The surface this antibody Fv covers on the pilus assembly protein PilZ from Halomonadaceae is made of several strands, a loop and a stretch of helix, with hydrophobic side chains lying among charged ones. All structures and effects on binding described here are computed estimates, and none has been measured.

Target: MTGDSMRDTSEKRDFIRMHVDTVIELFEDGSDQRMEGRCVDLSATGMAVEMERELAEGQRVHTSLPSNNPDFPPFETVSSVLRSEPIEGGRWRVGLRIEEVKR

Starting Fv: VH: QVQLKQSGPGLVQPSQSLSITCTVSGFSLSNMLIHWVRQSPGKGLEWLGLIALFGEADYSPAFISRLSISEDNSKSQVFFKMNSLQADDTAIYFCARGEDGVSLHLMAYWGQGTSVTVSS VL: DIVMTQSQKFMSTTVGDRVSITCKASQNVYNFLAWYQQKPGQSPKLLIYSASSRLTGVPDRFTGSGSGTDFTLTISNMQSEDLADYFCQQYLDEDPFTFGGGTKLEIK

The two are predicted to dock like this:
């Protein structure tokens, strides 16, 4: 049993660790302006990002989540903004839903 | 070309389990979500759940206690299992995936459906 | 659950007419609204996503509009192959995603 089910569970936790609490790059669809945020939560269908400005609900954004492991390419998505809420320090927590995985 | 092909039994006795296999071709499961939806005359279309990018399933709250969705990427297969079936679970069950450039969370490509009758 | 309501279960029409099908959400779903077409014995077919964007290959005569809670699918210059059931779906809240009850187009 080195077993796919055991490895699948472990791979999910490892993937989350590689990408959570990392600086990520974003840009709105149709814009050439790049932004940075910090991925503070990653799930099977979405992510939470803390950043310096809000994004409009329904807006599509391109994201690039780097990996600490050089054997893995960046995790790149097109995502939709589900919500933006203010947090301390004039920053925003933006909830994104992954709409596409690039590549 | 993108195809989702379903197999599984069509007649199920009350209190028994339903198992459906969705075999996919023309794309990799690693890049797509597979949704499960059923359709019945009384309730229309109902979203049941999905298997996500990392093999984690997400379930409609009404079904979470009796539904299990899993996958085997090496065989390009998604497995749907629902326990404790009752008469009002009679429906056509579909697997479906999203569309590239649109959304993983919509259903652009559908399996042919598995007609399930729960005998009384 | 977000309830999606299509108040008209049946609509009578003729080829060449303009038809509008409405869908109401019980709470704000922003633009996370899709429209599906289904013909007898077939699986649903995605037509519109993000309230107003047509999927590739969908004819220009299909137009989605609205946002928030009120949405409309309009078919201009109705064709005989457009006779089908039409369903709206919200995909904002996956707890769960929900569909409207459907609107069936029929020939007068």
């Amino acid at each position: 049993m080195t077993g796919d089910s055991m490895r699948d569970t472990s791979e999910k936790r490892d993937f989350i660790r590689m990408h959570v609490d990392t600086v990520i790059e974003l840009f709105e669809d149709g814009s050439d302006q790049r932004m940075e945020g910090r991925c503070v939560d990653l799930s099977a269908t979405g992510m939470a990002v803390e950043m310096e400005r809000e994004l409009a609900e329904g807006q599509r954004v391109h994201t690039s989540l780097p990996s600490n492991n050089p054997d893995f390419p960046p995790f790149e998505t097109v995502s939709s903004v589900l919500r933006s809420e203010p947090i301390e320090g004039g920053r925003w927590r933006v909830g994104l839903r992954i709409e596409e995985v690039k590549r | 070309q993108v195809q989702l092909k379903q197999s599984g039994p069509g007649l199920v006795q009350p209190s028994q389990s339903l198992s459906i296999t969705c075999t996919v071709s023309g794309f990799s499961l690693s890049n797509m979500l597979i949704h499960w939806v059923r359709q019945s005359p009384g309730k229309g279309l109902e979203w049941l759940g999905l298997i996500a990018l990392f093999g984690e399933a997400d379930y409609s709250p009404a079904f979470i206690s009796r539904l299990s969705i899993s996958e085997d990427n090496s065989k390009s297969q998604v497995f749907f299992k629902m326990n404790s079936l009752q008469a009002d679970d009679t429906a056509i069950y579909f697997c479906a995936r999203g569309e590239d450039g649109v959304s993983l969370h919509l259903m652009a490509y559908w399996g042919q459906g598995t007609s399930v009758t729960v005998s009384s | 659950d977000i309830v999606m309501t299509q108040s008209q279960k049946f609509m009578s029409t003729t080829v060449g007419d303009r038809v509008s099908i409405t869908c109401k959400a019980s709470q704000n779903v922003y633009n996370f609204l899709a429209w599906y077409q289904q013909k007898p014995g077939q699986s649903p077919k995605l037509l519109i996503y993000s309230a107003s964007s047509r999927l590739t290959g969908v004819p220009d005569r299909f137009t989605g509009s609205g946002s928030g809670t009120d949405f409309t699918l309009t078919i201009s210059n109705m064709q005989s192959e457009d006779l089908a059931d039409y369903f709206c779906q919200q995909y904002l809240d996956e707890d769960p995603f929900t569909f409207g009850g459907g609107t069936k187009l029929e020939i007068k």

Numbering is sequential along each chain. Binder residues carry the label VH or VL, and unlabelled residues are the target's. At the outset, CDR-H2 lies against Lys12, Phe15, Ala44 and Val101, CDR-H3 follows the strand from Arg97 to Glu100, and VL covers a patch around Leu82.

The first candidate, VH S30T, is computed to leave binding unaltered. Threonine adds a methyl group to this CDR-H1 position, but neither residue keeps a contact with the target. The starting Fv remains the running best.

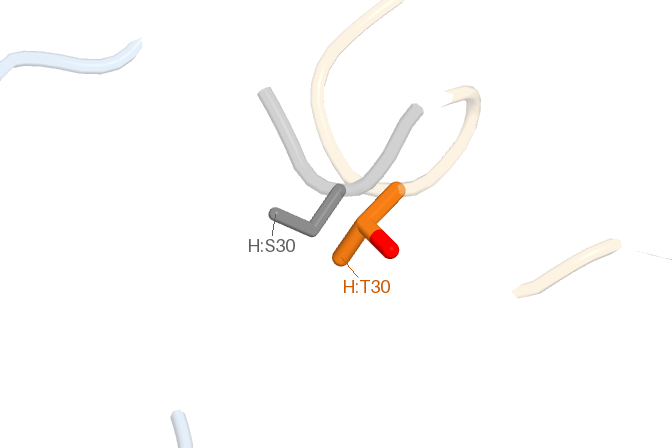
VH S30T, with no target residue near enough to draw; close-ups show old side chains in gray, new ones in orange and target residues in blue. Only one of the repeated predictions is pictured each time, with dashes for its possible hydrogen bonds; some don't hold up in repeat predictions, and the text doesn't count them.

With VH L50M and VL Y30G together, predicted binding improves. VH Met50 in CDR-H2 grazes Thr45, where leucine had no lasting contact, and VL Gly30 in CDR-L1 gives up the tyrosine's packing against Glu57. The pose shifts: VH Asn31 meets Val101, while VH Leu53 reaches Ile98 and forms a backbone-to-backbone hydrogen bond with Ala44. This reseating may explain the gain, though neither mutation can be credited alone. Both are carried forward.

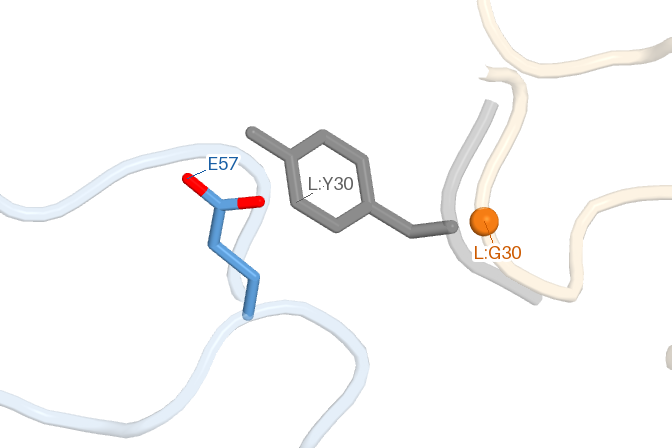
VL Y30G beside target Glu57.

Modelling indicates that VH F54R weakens the interface. The CDR-H2 phenylalanine rests against Phe15, Ala44 and Phe75, whereas arginine finds no stable partner, probably because a charge suits this nonpolar patch poorly. As the pose shifts, neighbouring binder residues take up Phe15, but the bond from VH Leu53 to Ala44 is lost. The mutation is dropped.

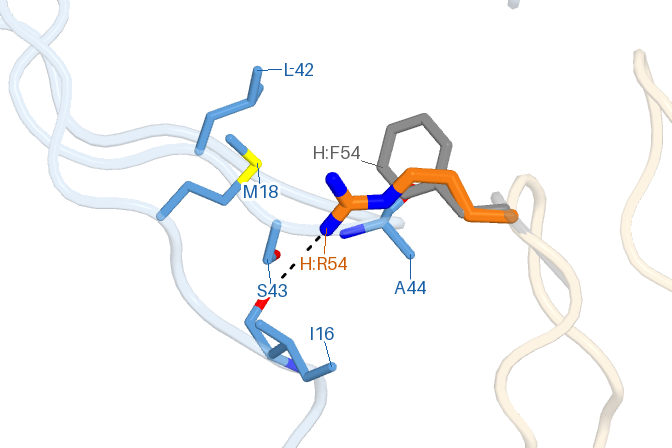
VH F54R near target Ile16, Met18, Leu42 and Ala44, with the old binder laid onto the new pose.

Against the running best, VH L53A is predicted to be far worse. Leucine spans Ala44, Ile98 and Val101 and bonds to the Ala44 backbone; with alanine, the Fv cannot be placed reliably. A methyl group is presumably too short to bridge these hydrophobic residues. Leucine stays.

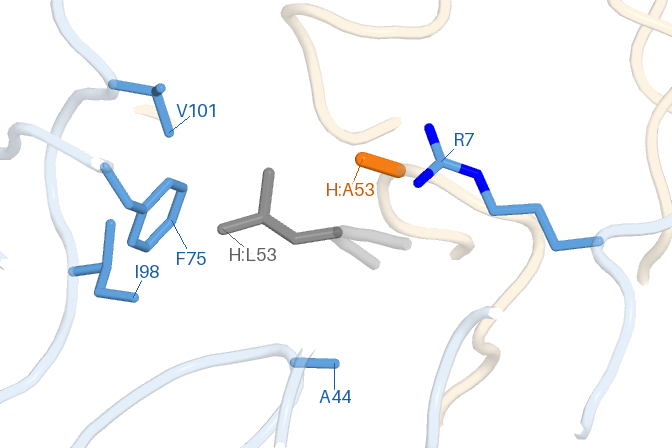
VH L53A laid onto the earlier pose, among target Ala44, Phe75, Ile98 and Val101.

VH S30T, now made on the running best, improves computed binding. Neither serine nor threonine holds a contact with the target, so the contacts do not explain the gain. Evidently the same mutation can fare differently in a different background. It is carried forward.

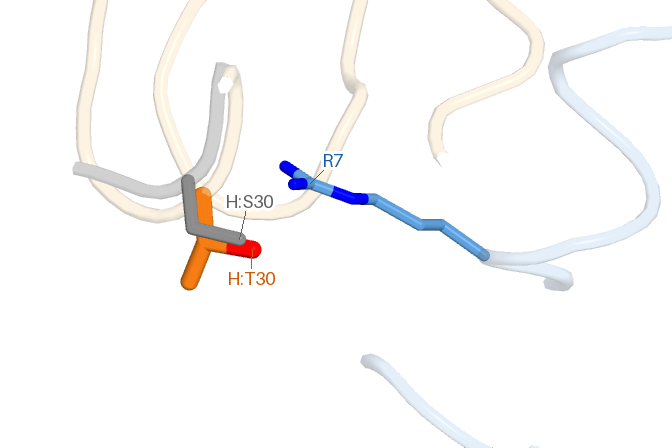
VH S30T near target Arg7.

The candidate with VH N31Q and VH L104F is expected to bind worse. VH Asn31 sits against Val101, while the longer glutamine only brushes Arg103. In CDR-H3, VH Phe104 keeps the leucine's contacts with Glu99 and Glu100 and adds Ile98. Meanwhile CDR-H2 loses its backbone bond to Ala44 and some packing there and at Leu42, which may outweigh the addition. Neither mutation is kept.

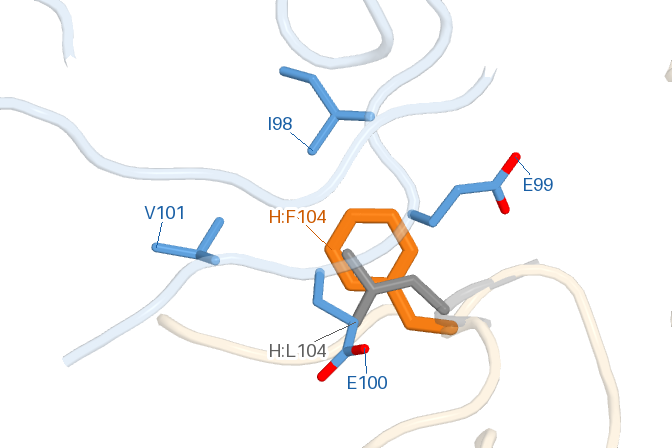
VH L104F along target Ile98, Glu99, Glu100 and Val101.

For VH L53Y with VH S103E, the computation gives far weaker binding. No dependable pose emerges. Tyrosine may be too bulky for the leucine's place among Ala44, Ile98 and Val101, and glutamate would put a like charge where the CDR-H3 serine hydrogen-bonds to Glu99. Either could be responsible, and both are discarded.

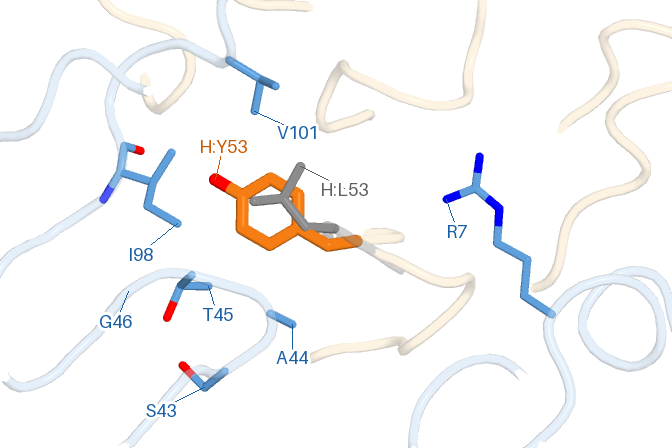
VH L53Y laid onto the earlier pose, near target Ala44, Thr45, Ile98 and Val101.

With VH G55D and VH G101A, predicted binding deteriorates sharply. VH Gly55 in CDR-H2 lightly touches Asp4, and VH Gly101 in CDR-H3 skims Arg60 and Glu100. The variant has no trustworthy pose to compare. Glycine permits tight turns and close approaches, which one or both loops may need. The glycines stay.

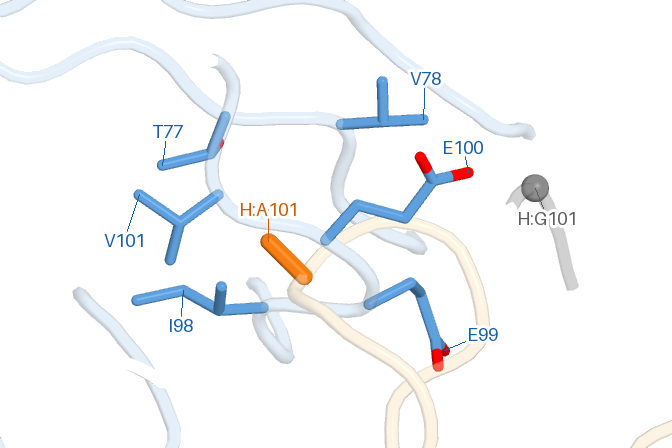
VH G101A laid onto the earlier pose, near target Thr77, Val78, Glu99 and Glu100.

In the model, VH G55W with VH G101N greatly weakens the interface. Tryptophan gains packing against Asp8, Glu11 and Lys12, while asparagine retains only the faint contact with Glu100. The contacts hardly account for so large a loss; strain from replacing a glycine is again possible. The pair is set aside.

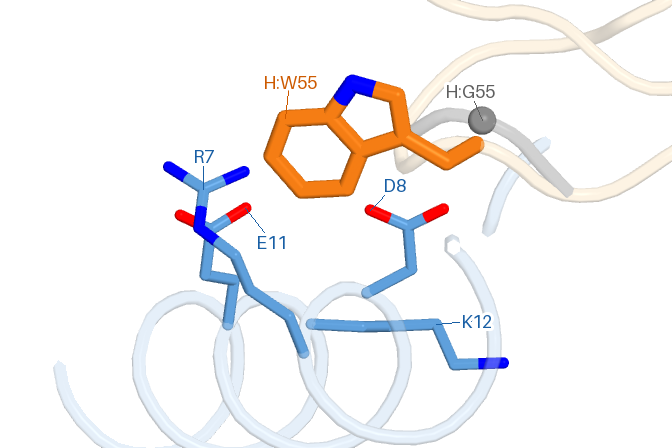
VH G55W with target Arg7, Asp8, Glu11 and Lys12.

Compared with the running best, VH D58R is predicted to bind better. The CDR-H2 aspartate makes no persistent contact, but the longer arginine just reaches the loop of Ser43, Ala44 and Thr45. No salt bridge appears, so the benefit may come from added reach or from the change in charge near an acidic target. The mutation is carried forward.

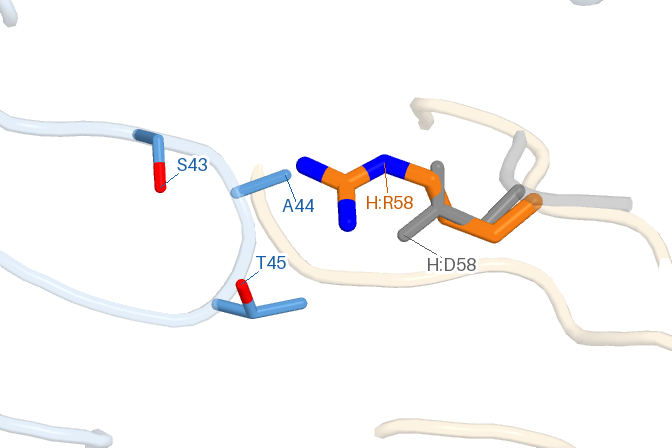
VH D58R beside target Ser43, Ala44 and Thr45.

VH G55S with VL F32M has no clear effect on modelled binding. VH position 55 stays free of steady contacts. In CDR-L1, the ring of VL Phe32 covers Gly58, Ser80, Leu82 and Arg97, whereas methionine only grazes Ser80, Arg97 and Glu99. A new backbone hydrogen bond from VL Leu92 to Arg97 may offset both this and the lost bond from VH Val102 to Arg60. The running best is unchanged.

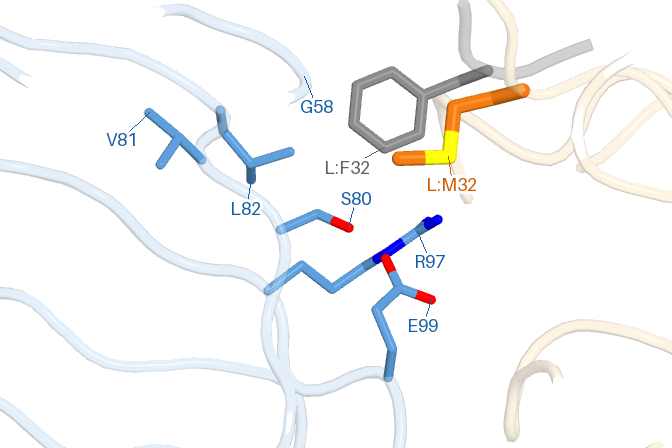
VL F32M among target Gly58, Ser80, Leu82 and Arg97.

The VH A52F candidate is expected to bind far worse. The small CDR-H2 alanine fits against Ala44, while phenylalanine lies on Met18 and Leu42 in a different pose. The original arrangement apparently has no room for a ring. Alanine is retained.

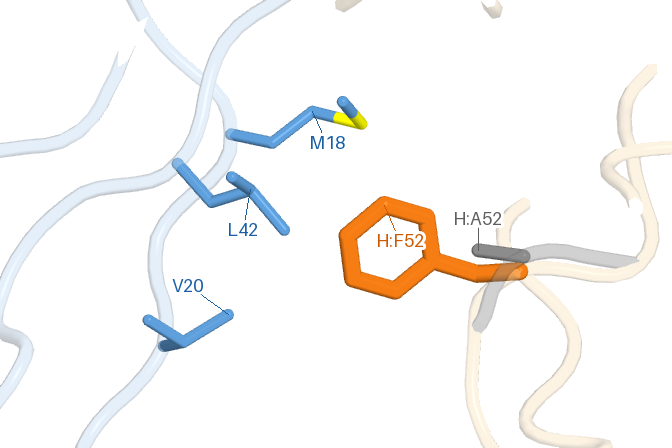
VH A52F near target Met18, Val20 and Leu42, with the old binder laid onto the new pose.

For VH F54M, computed binding is much weaker. In the running best, phenylalanine contacts Lys12, Phe15, Leu42, Ser43 and Ala44. Methionine keeps only Phe15 and Ala44, and the backbone bond from VH Leu53 to Ala44 disappears. A flexible hydrophobic chain seems a poor substitute for the broad, rigid ring, which stays.

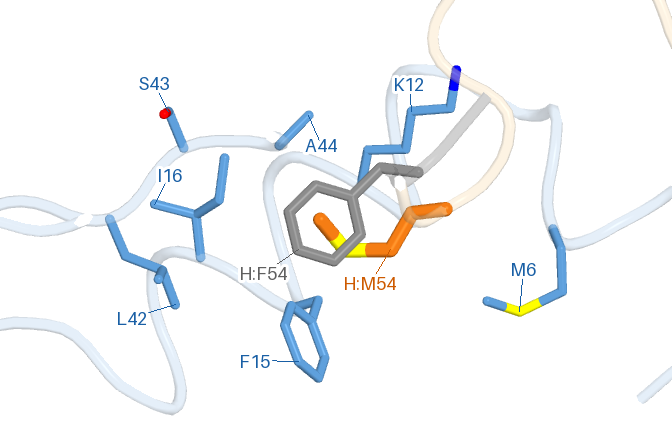
VH F54M among target Lys12, Phe15, Leu42 and Ala44.

With VH L53I and VH S103H, predicted binding falls steeply. The Fv finds no convincing placement. Isoleucine branches closer to the backbone than leucine and may disturb the bond to Ala44, while histidine may not fit where serine bonds to Glu99. The effects cannot be separated, and neither mutation is kept.

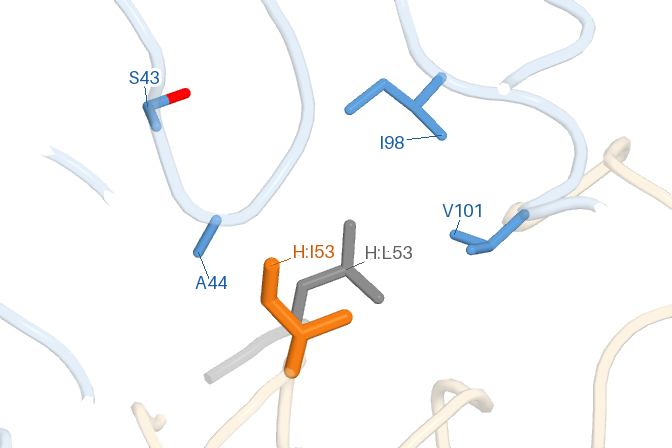
VH L53I laid onto the earlier pose, near target Ser43, Ala44, Ile98 and Val101.

Modelling suggests that VH L53W severely weakens the interface. Tryptophan still meets Ala44 and Val101 but loses Ile98 and the backbone bond to Ala44. VH Ala52 also leaves Ala44 and VH Phe54 leaves Ser43, as though the indole wedges the loops apart. A new hydrogen bond from VH Arg58 to Thr45 does not compensate, and leucine remains.

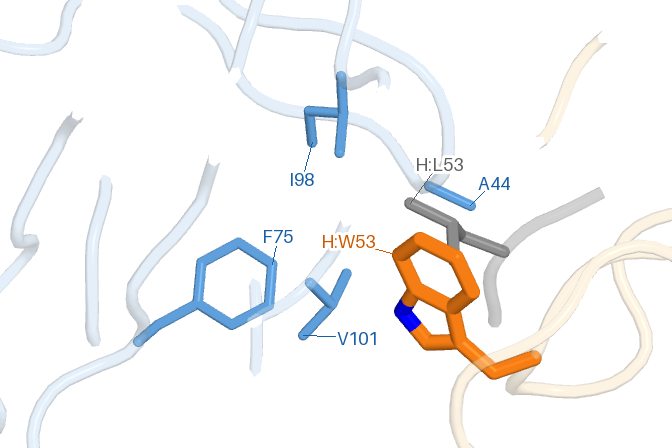
VH L53W among target Ala44, Phe75, Ile98 and Val101.

Relative to the running best, VH F54L is predicted to be far worse. Leucine holds Lys12 and Phe15 on the helix but lets go of Leu42, Ser43 and Ala44. Like methionine, it covers only part of the ring's footprint, suggesting that shape matters as well as hydrophobicity. It is not adopted.

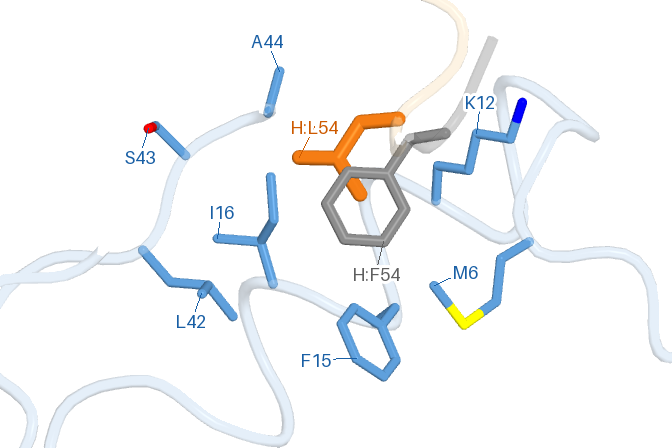
VH F54L with target Lys12, Phe15, Leu42, Ser43 and Ala44.

VL N31Q makes no appreciable difference to computed binding. Either amide at this CDR-L1 position only brushes Gly58, as befits a peripheral site. Elsewhere VH Asp100 comes near the like charge of Glu100, without evident net cost. The running best stands.

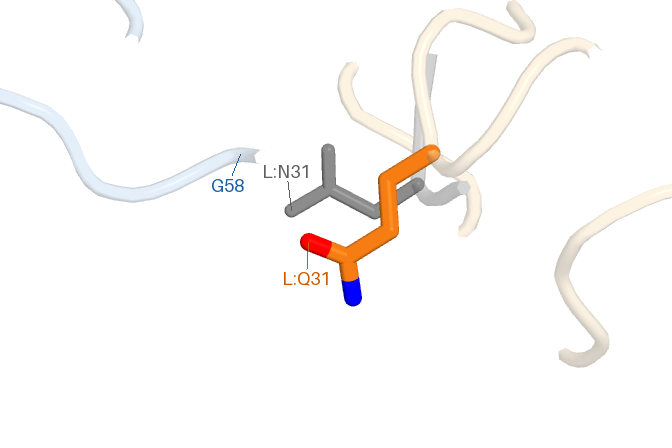
VL N31Q beside target Gly58.

The candidate with VH A57T and VH H105F is expected to bind far worse. VH position 57 in CDR-H2 has no lasting contact before or after. In CDR-H3, phenylalanine preserves the histidine's packing against Thr45 and Arg97 but cannot hydrogen-bond to the Ile98 backbone. That loss is a plausible cause, although the threonine may contribute. Both are dropped.

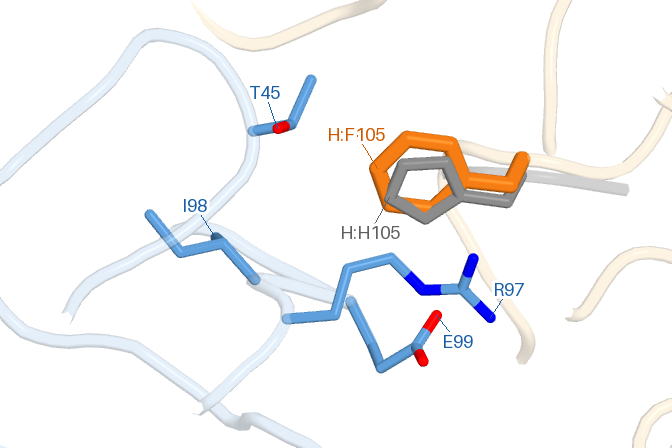
VH H105F among target Thr45, Arg97, Ile98 and Glu99.

The best design overall carries VH S30T, VH L50M, VH D58R and VL Y30G, and is predicted to bind far better than the starting Fv, with a confidently modelled interface.

Final Fv: VH: QVQLKQSGPGLVQPSQSLSITCTVSGFSLTNMLIHWVRQSPGKGLEWLGMIALFGEARYSPAFISRLSISEDNSKSQVFFKMNSLQADDTAIYFCARGEDGVSLHLMAYWGQGTSVTVSS VL: DIVMTQSQKFMSTTVGDRVSITCKASQNVGNFLAWYQQKPGQSPKLLIYSASSRLTGVPDRFTGSGSGTDFTLTISNMQSEDLADYFCQQYLDEDPFTFGGGTKLEIK

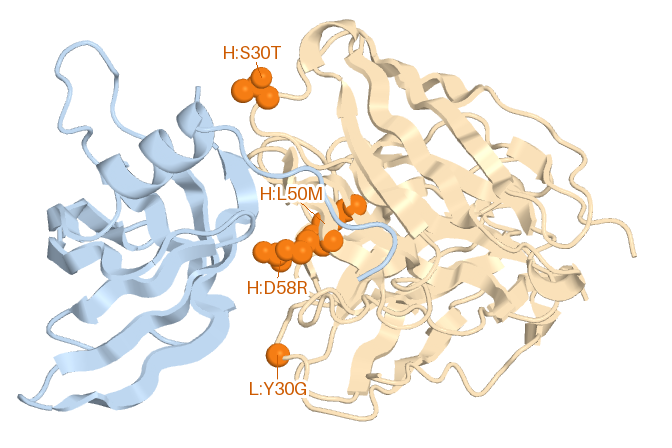
The final complex, with the target pale blue, the binder pale orange and side chains that differ from the start as orange spheres.

The predictions favor a binder that seats CDR-H2 closely on the Ala44 loop. This calls for a small residue at VH 52, leucine at VH 53 to span Ile98 and Val101 while its backbone bonds to Ala44, and phenylalanine at VH 54 to bridge helix and loop. CDR-H3 supplies hydrogen bonds along the Ile98 to Glu100 strand through VH Gly101, Ser103, Leu104 and His105, with a polar ring apparently preferred at VH 105. VL Phe32 and the backbone of VL Tyr91 engage Arg97, though the former seems more open to substitution.

The predictions disfavor enlarging VH Ala52, resizing VH Leu53, exchanging the VH Phe54 ring for a charged or aliphatic chain, and replacing VH Gly55 and Gly101 together. The predicted gains come from the margins of the interface, through mutations that leave these central side chains in place.